Reshaping a nanobody against a Bordetella DUF3806 protein

The residue that stood out at this site was a glutamine, a polar side chain sharing a helix with methionine, leucine and isoleucine. It belonged to our target, a DUF3806 domain-containing protein from Bordetella.

The target sequence, possibly a single domain of that protein: MDPKIEALSPAEQQLLDDQFAHADELVQSHTRKPLDGSHEDLVALQRLLDTKTIEPEAQYTLESLGVAFGRVFTKQFPAYHWCMVEDEFGRDPAVQYKQTSLLVFPSQMLLKRVEERTPFTVPGLYEEMRIQLDDIRNEHFPGE

The starting nanobody: EVQLVESGGGLVQAGGSLRLSCVASGISPSSWYMAWYRQPPGNERDWVATIANWYKAVADSVKGRFTVSRDNAKNTLYLQMNSLEPEDTATYYCWDYRSDIWGQGTLVTVSS

The predicted pose of the binder on its target:
């Protein structure tokens, strides 16, 4: 089966909107400030994680925080946009650089690190992501 | 220390499929930053695909035909190659960006 990069269906867009709303609600309950897509959201997500009230097994919640993390990125870098990626391993939301094969999976970024108990900060992870994406873009997608 | 072992290469006819595996040890799942490269006979190594914990990309020449993925439970990186063409004939290597360690390579031959 050939891999496919597709636009979000209306139902898929609604699912992402619901995940963002879930993250926003949790952040507001702890910080009393709504998510707005600015870099301040990264600090808010960090504060929420620091409360230790989110179980490592809370997959939907951790994925939703990843969606909120991804929105900061797409707002800062409009050349990236949400899409669906379908291949033989499943169908997952992603963020695509223009029309290239460069795909980012923000829903899994926080989940994976929490599951593995890897030390990180949310702002630090964002900066690491930005640097690595700049590197691969410059090296392998220079005409884009 | 990092060790990478590729497998899954072989002879296949044009239009066929193969899945390459790269078993990785000494790499934390949260630190994955790996690539597939290929070296056609008599040519330099060409980038094929990159996969990190949170992103992946493939070369334009294989877009729509190749998929890179991983299985953390098995510490294995995969390259799924579909719709193979004779121009895909090469020795395929996995590579770890962080350690700069290469695997031994696995030969893929695509006959017309």
């Amino acid at each position: 089966m050939d891999p496919k990069i597709e636009a979000l269906s209306p139902a898929e867009q609604q699912l992402l909107d619901d995940q963002f709303a879930h993250a926003d609600e949790l952040v507001q309950s702890h910080t009393r400030k709504p998510l707005d897509g600015s870099h301040e959201d990264l600090v808010a997500l960090q504060r929420l994680l620091d409360t230790k009230t989110i179980e490592p097994e809370a997959q939907y919640t951790l994925e939703s925080l990843g969606v909120a993390f991804g929105r900061v990125f797409t707002k800062q870098f409009p050349a990236y946009h949400w899409c669906m990626v379908e291949d033989e391993f499943g169908r997952d939301p992603a963020v695509q650089y223009k029309q290239t094969s460069l795909l980012v999976f923000p829903s899994q970024m926080l989940l994976k690190r929490v599951e593995e108990r890897t030390p990180f900060t949310v702002p630090g992870l964002y900066e690491e992501m930005r640097i690595q994406l700049d590197d691969i873009r410059n090296e392998h997608f220079p005409g884009e | 220390e990092v060790q990478l072992v590729e497998s899954g290469g072989g002879l296949v006819q044009a239009g066929g499929s193969l899945r390459l595996s790269c078993v990785a040890s000494g790499i934390s799942p949260s630190s994955w930053y790996m690539a597939w490269y290929r070296q056609p006979p008599g040519n330099e190594r060409d980038w094929v695909a990159t996969i990190a914990n949170w992103y992946k990309a493939v070369a334009d020449s294989v877009k729509g035909r190749f998929t890179v993925s991983r299985d953390n439970a098995k510490n294995t990186l995969y390259l799924q190659m579909n719709s193979l063409e004779p121009e895909d004939t090469a020795t395929y290597y996995c590579w770890d960006y962080r350690s700069d360690i290469w695997g031994q390579g696995t030969l893929v031959t695509v006959s017309s």

Every structure and every change in binding here came from computer prediction, and none was measured. Numbering runs sequentially along each chain and follows no antibody scheme.

That glutamine was Gln132. At the start, the nanobody's CDR2 lay against its helix and made backbone hydrogen bonds to the target loop running from Ser101 to Phe105. CDR1 reached target Glu116, Thr118 and Gln132, while Arg98 in CDR3 formed a salt bridge with target Glu128. The framework took part too, with Trp47 resting on target His140 and Phe141. Each round began from the best design so far, the current lead, and was judged against it.

1. The first round changed Ser30 to Tyr in CDR1 and Trp54 to His in CDR2. Ser30 had hydrogen-bonded to target Glu116 and Thr118. Trp54 had covered target Met109, Glu128, Met129 and Gln132, with a backbone hydrogen bond to Phe105. Predicted affinity was far lower, and the nanobody could not be placed reliably. Crowding at position 30 or lost hydrophobic contact at 54 might have been responsible, but the pair left that open.

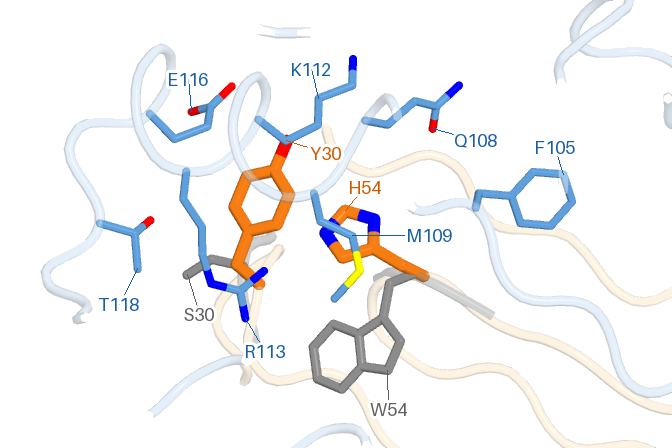
Trp54 to His and Ser30 to Tyr near target Met109, Glu116 and Thr118, with old side chains gray, new ones orange and target residues blue. Throughout, dashed lines are the polar contacts of just the one model drawn; the description keeps to bonds found in a majority of the models.

2. Next came Ala57 to Asn in CDR2, where the alanine had nestled against target Leu102 and Phe141. This was expected to hurt badly, and no dependable pose emerged. A larger, polar amide probably fitted poorly against those greasy side chains, which could not replace its hydrogen bonds to water. The starting design remained the current lead.

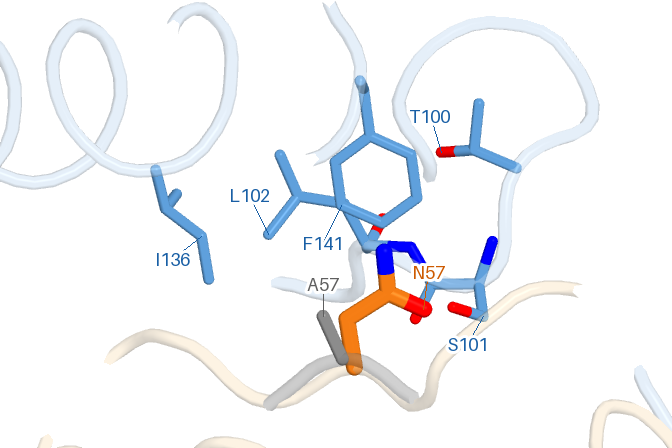
Ala57 to Asn, laid onto the earlier design's pose, beside target Leu102, Ile136 and Phe141.

3. In CDR1, Tyr33 to Ile replaced a ring that had leaned on target Gln132. Predicted affinity was far higher, and this became the current lead. The isoleucine touched the same glutamine, so the contacts did not explain the gain. A compact, branched side chain may simply have been easier to accommodate.

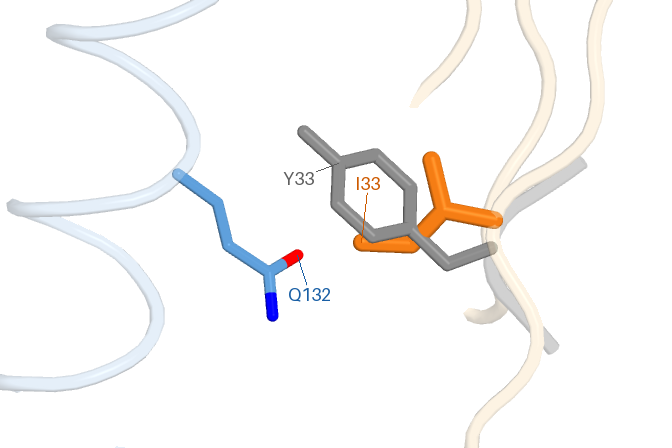
Tyr33 to Ile beside target Gln132.

4. With Ile33 in place, this round tried Trp54 to Thr. The tryptophan had been touching target Val104, Met109, Met129, Gln132 and Leu133, with its backbone bonded to Phe105. The substitution was expected to help and was carried forward. Threonine kept both methionines and hydrogen-bonded to Gln132, while the nanobody's Asn53 gained hydrogen bonds to target Arg113, Glu128 and Gln132. Some contacts went, including the salt bridge from nanobody Lys56 to target Asp87. The smaller residue perhaps let the loop settle into a new polar network.

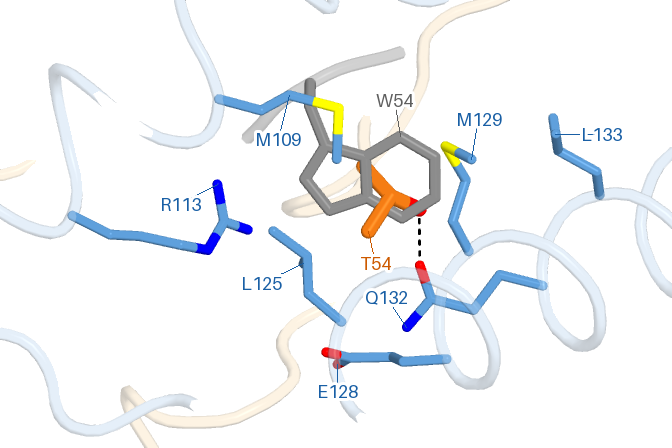
Trp54 to Thr among target Met109, Arg113, Glu128, Met129 and Gln132.

5. Ile33 to Leu was paired with Tyr55 to Arg in CDR2. Ile33 had touched target Gln132, and Tyr55 had lain across target Leu102, Gln132, Leu133 and Ile136. Predicted affinity fell steeply, leaving no trustworthy pose, and the pair was dropped. Putting a charge into that largely hydrophobic patch was a likely cause, although the leucine could have contributed.

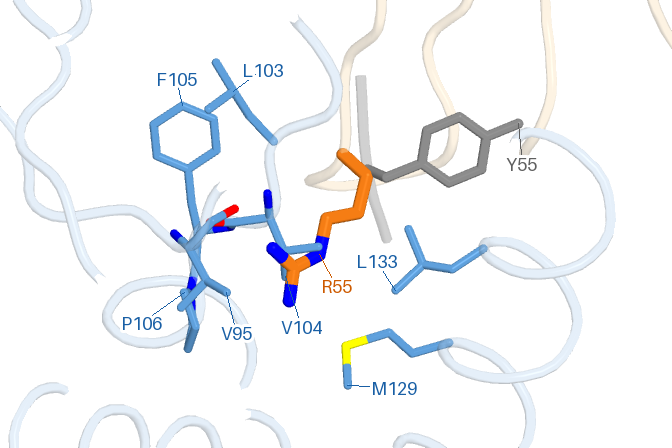
Tyr55 to Arg, laid onto the earlier design's pose, near target Val104, Met129 and Leu133.

6. The next pair was Ser31 to Leu in CDR1 and Asn53 to Arg in CDR2. Both old residues had hydrogen-bonded to target Glu128, and Asn53 also to Gln132 and, through its backbone, to Arg113. Together the substitutions were expected to hurt severely, and neither was kept. The modelled complex was too uncertain to read. Lost hydrogen bonds, or repulsion between the new arginine and target Arg113, were both plausible.

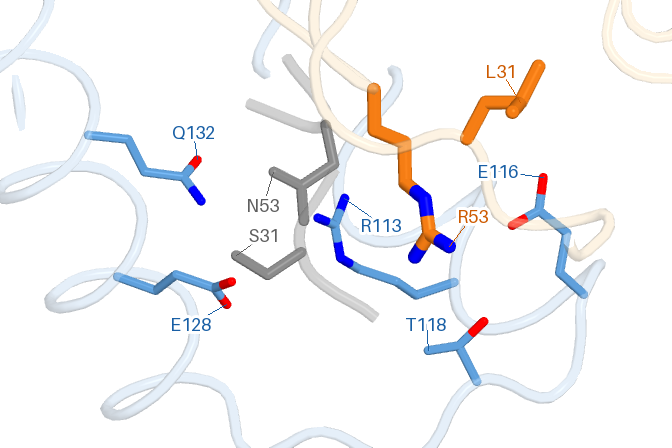
Asn53 to Arg and Ser31 to Leu near target Arg113, Glu128 and Gln132.

7. Thr54 to Leu exchanged a residue that had touched target Met109 and Met129 and hydrogen-bonded to Gln132. Predicted affinity was lower, so threonine stayed. Leucine reached all of those residues and Glu128 as well, but its side chain could make no hydrogen bond. On the nanobody, Asn53 also lost its bonds to target Arg113 and Glu128, and Ile33 came away from Gln132. The added packing apparently did not repay those losses.

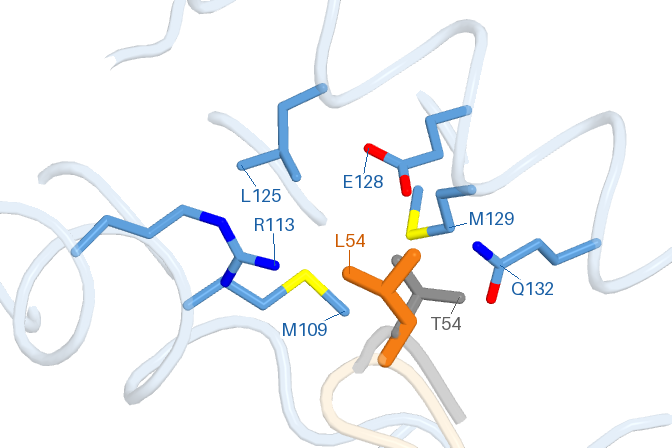
Thr54 to Leu among target Met109, Glu128, Met129 and Gln132.

8. This round combined Ala52 to Ser with Thr54 to Phe, both in CDR2. Ala52 had only grazed target Gln132, while Thr54 had bonded to it and touched the methionines. The pair was expected to help, and it became the current lead. Ser52 now hydrogen-bonded to Gln132, and Phe54 spread over target Met109, Leu125, Glu128, Met129 and Gln132. Nanobody Arg98 regained its salt bridge to Glu128, though Asn53 lost its bonds to Glu128 and Gln132. Serine may have taken over the polar job while the ring filled the hydrophobic space, but neither substitution was tested alone.

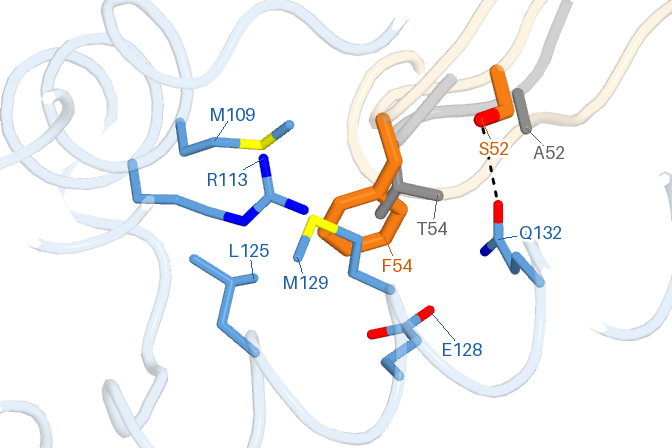
Thr54 to Phe and Ala52 to Ser with target Met109, Leu125, Met129 and Gln132.

9. Then came Phe54 to Arg, replacing the ring that lay on target Met109, Leu125, Glu128, Met129 and Gln132. Predicted affinity was much lower, no convincing pose was found, and the current lead stood. Even with Glu128 nearby as a possible partner, burying a charge among methionines and leucine probably cost too much.

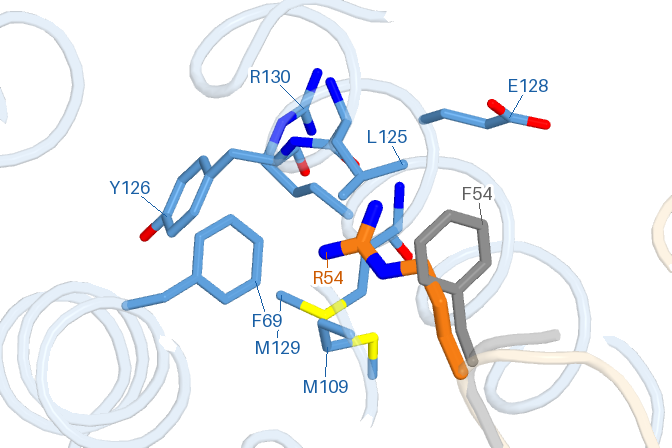
Phe54 to Arg, laid onto the earlier design's pose, near target Met109, Leu125, Glu128 and Met129.

10. Phe54 to Met was tried with Lys56 to Ser, also in CDR2. Phe54 had occupied the methionine-lined patch. Lys56 had formed a salt bridge with target Asp87, rested on Leu103 and Phe105, and made a backbone hydrogen bond to Leu103. The combination was expected to hurt and was set aside. Methionine touched the same residues as the ring had, whereas serine kept only the backbone bond. A flexible chain may have packed less firmly than a rigid ring, or the lost lysine contacts may have counted.

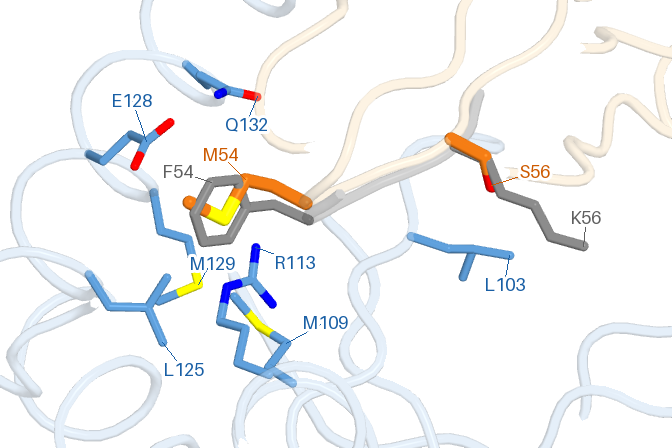
Phe54 to Met and Lys56 to Ser with target Leu103, Met109, Leu125 and Met129.

11. Lys56 to Thr, on its own, replaced the side chain that reached target Asp87, Leu103 and Phe105. Predicted affinity was about the same, and lysine was retained. Threonine held only the backbone bond to Leu103, and the salt bridge from nanobody Arg98 to target Glu128 also disappeared. This suggested that the lysine's side-chain contacts were dispensable. Salt bridges near solvent often add little, because water already serves both charges well.

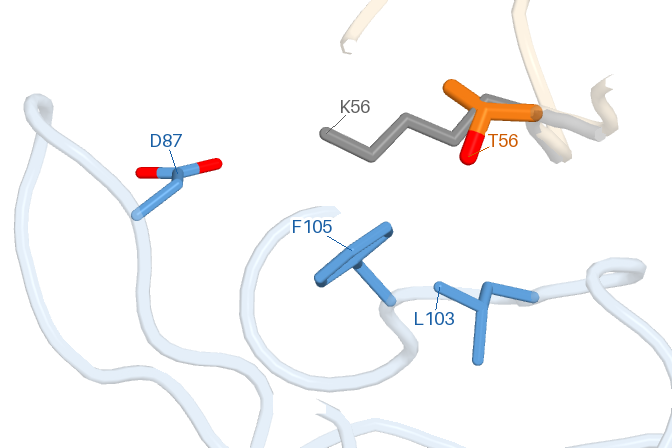
Lys56 to Thr beside target Asp87, Leu103 and Phe105.

12. Another pairing took Phe54 to Lys and Lys56 to Leu. The ring had sat against target Met109, Leu125 and Met129, and the lysine against Asp87, Leu103 and Phe105. This was expected to hurt greatly, and with no reliable pose, the variant was discarded. A charge at position 54 was the likelier culprit, given the arginine result, although the leucine's share was unknown.

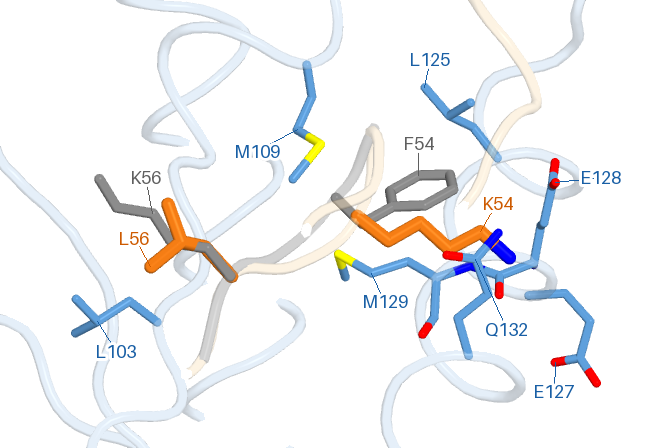
Phe54 to Lys and Lys56 to Leu, laid onto the earlier design's pose, near target Leu103, Met109 and Met129.

13. In CDR1, Trp32 to Lys altered a residue with no consistent contact on the target. Predicted binding was essentially unchanged, and so the current lead stayed. Lysine found no lasting partner either, which probably explained why such different chemistry was tolerated. The nanobody's Arg98 salt bridge again dropped out without evident cost.

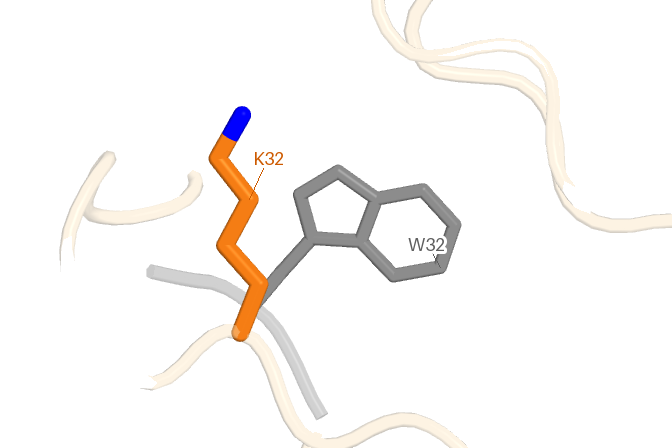
Trp32 to Lys, with no target residue close enough to be drawn.

14. Next door, Ser31 to Asn changed a serine that, in the current lead, no longer held on to the target. The substitution was expected neither to help nor to hurt, and it was not adopted. Asparagine likewise made no stable contact, and the Arg98 salt bridge was lost once more. This part of CDR1 seemed to lie outside the working interface.

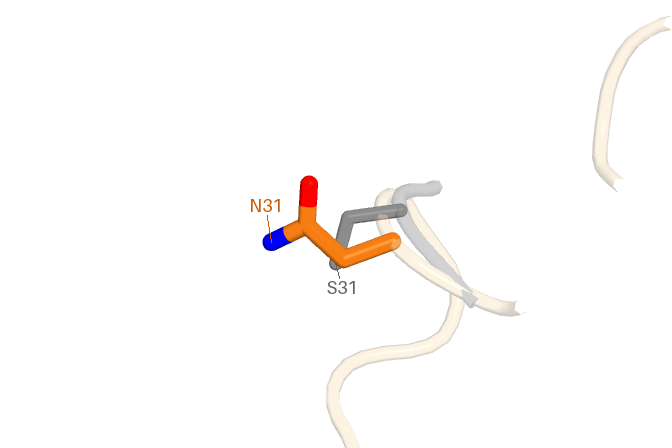
Ser31 to Asn, with no target residue near enough to appear.

15. Lys56 to Leu was then combined with Ala57 to Asn. Lys56 had engaged target Asp87, Leu103 and Phe105, and Ala57 had fitted against Leu102 and Phe141. Predicted affinity was far lower, the placement was uncertain, and both were rejected. Asn57 alone had been similarly damaging in the starting design, so it may have been enough here, though that did not clear the leucine.

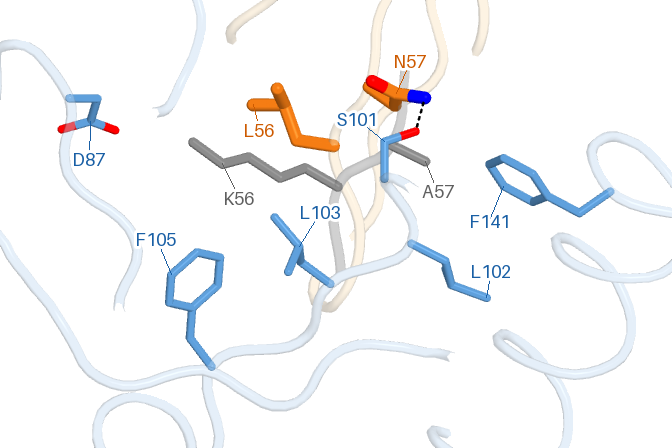
Lys56 to Leu and Ala57 to Asn with target Asp87, Leu102, Leu103 and Phe141.

16. This round brought Ser30 to Leu and Ser52 to Leu. Ser30 had just brushed target Thr118, while Ser52 had hydrogen-bonded to Gln132. A large drop in affinity was predicted, with no credible pose, and both serines stayed. Leucine at 52 would have removed the hydroxyl and added bulk beside the helix, a plausible cause that could not be separated from the change at 30.

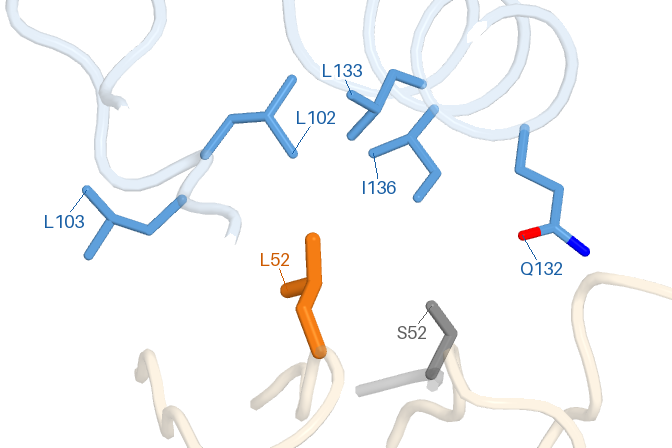
Ser52 to Leu near target Leu102, Gln132, Leu133 and Ile136.

17. Ser52 to Lys changed only the serine bonded to target Gln132. It was expected to hurt a great deal and was not kept. Lysine lay against the glutamine without the hydrogen bond. Nanobody Phe54 shifted from target Leu125 and Glu128 toward Leu133 and Phe105, and Ile33 lost touch with Gln132. The long, charged side chain appeared to displace its neighbours, suggesting that this position suited something small.

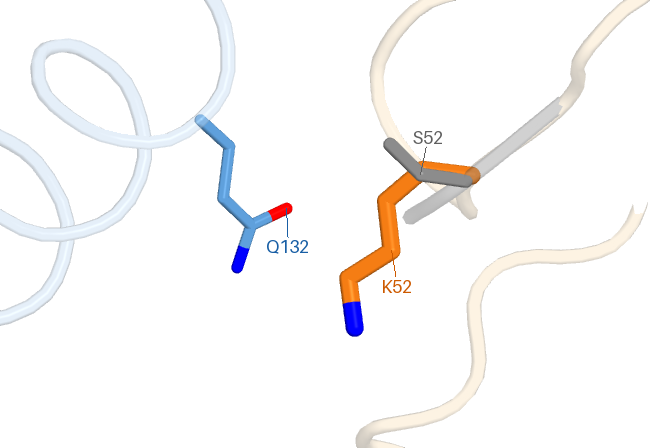
Ser52 to Lys beside target Gln132.

18. Tyr55 to Phe removed the hydroxyl from the ring that lay across target Leu102, Gln132, Leu133 and Ile136. Predicted affinity hardly moved, and tyrosine remained. Phenylalanine touched the same residues, so the ring probably did the work at this position.

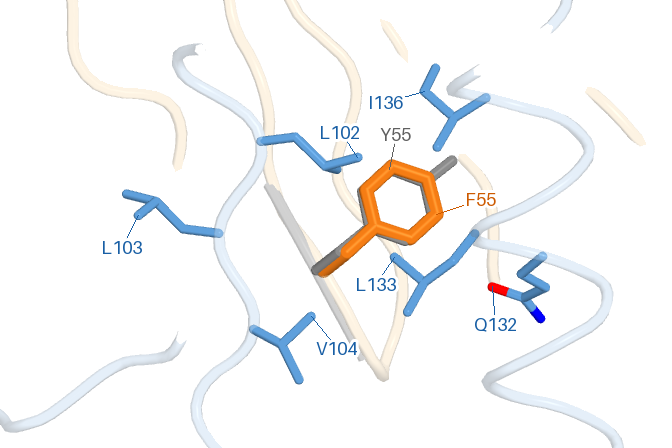
Tyr55 to Phe among target Leu102, Gln132, Leu133 and Ile136.

The best design overall was the one from round 8. Relative to the start, it carried Tyr33 to Ile, Ala52 to Ser and Trp54 to Phe, the last by way of threonine. Its predicted affinity was far higher than the starting nanobody's, and its interface was modelled with confidence.

The final sequence: EVQLVESGGGLVQAGGSLRLSCVASGISPSSWIMAWYRQPPGNERDWVATISNFYKAVADSVKGRFTVSRDNAKNTLYLQMNSLEPEDTATYYCWDYRSDIWGQGTLVTVSS

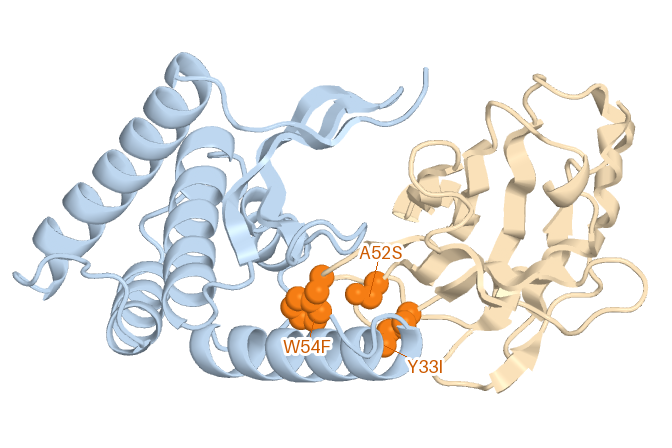
The whole final complex, with the target pale blue, the nanobody pale orange and the side chains that differ from the start as orange spheres.

So what did this target want from a binder? The predictions favored an interface carried by CDR2, with target Gln132 flanked by a compact isoleucine at nanobody position 33 and a small residue at 52, serine in the best design. At 54 they favored phenylalanine on target Met109, Leu125 and Met129, at least alongside that serine. Hydrophobicity alone was not enough there, since with alanine at 52, a hydrogen-bonding threonine beat both tryptophan and leucine. Position 55 suited an aromatic ring, with or without a hydroxyl, and 57 suited a small, nonpolar alanine against target Leu102 and Phe141. Position 56 accepted lysine or threonine, both keeping the backbone bond to target Leu103, while 31 and 32 each tolerated a change without gain. The predictions argued against a positive charge at 54 and probably at 55, a long side chain at 52, and a larger, polar one at 57.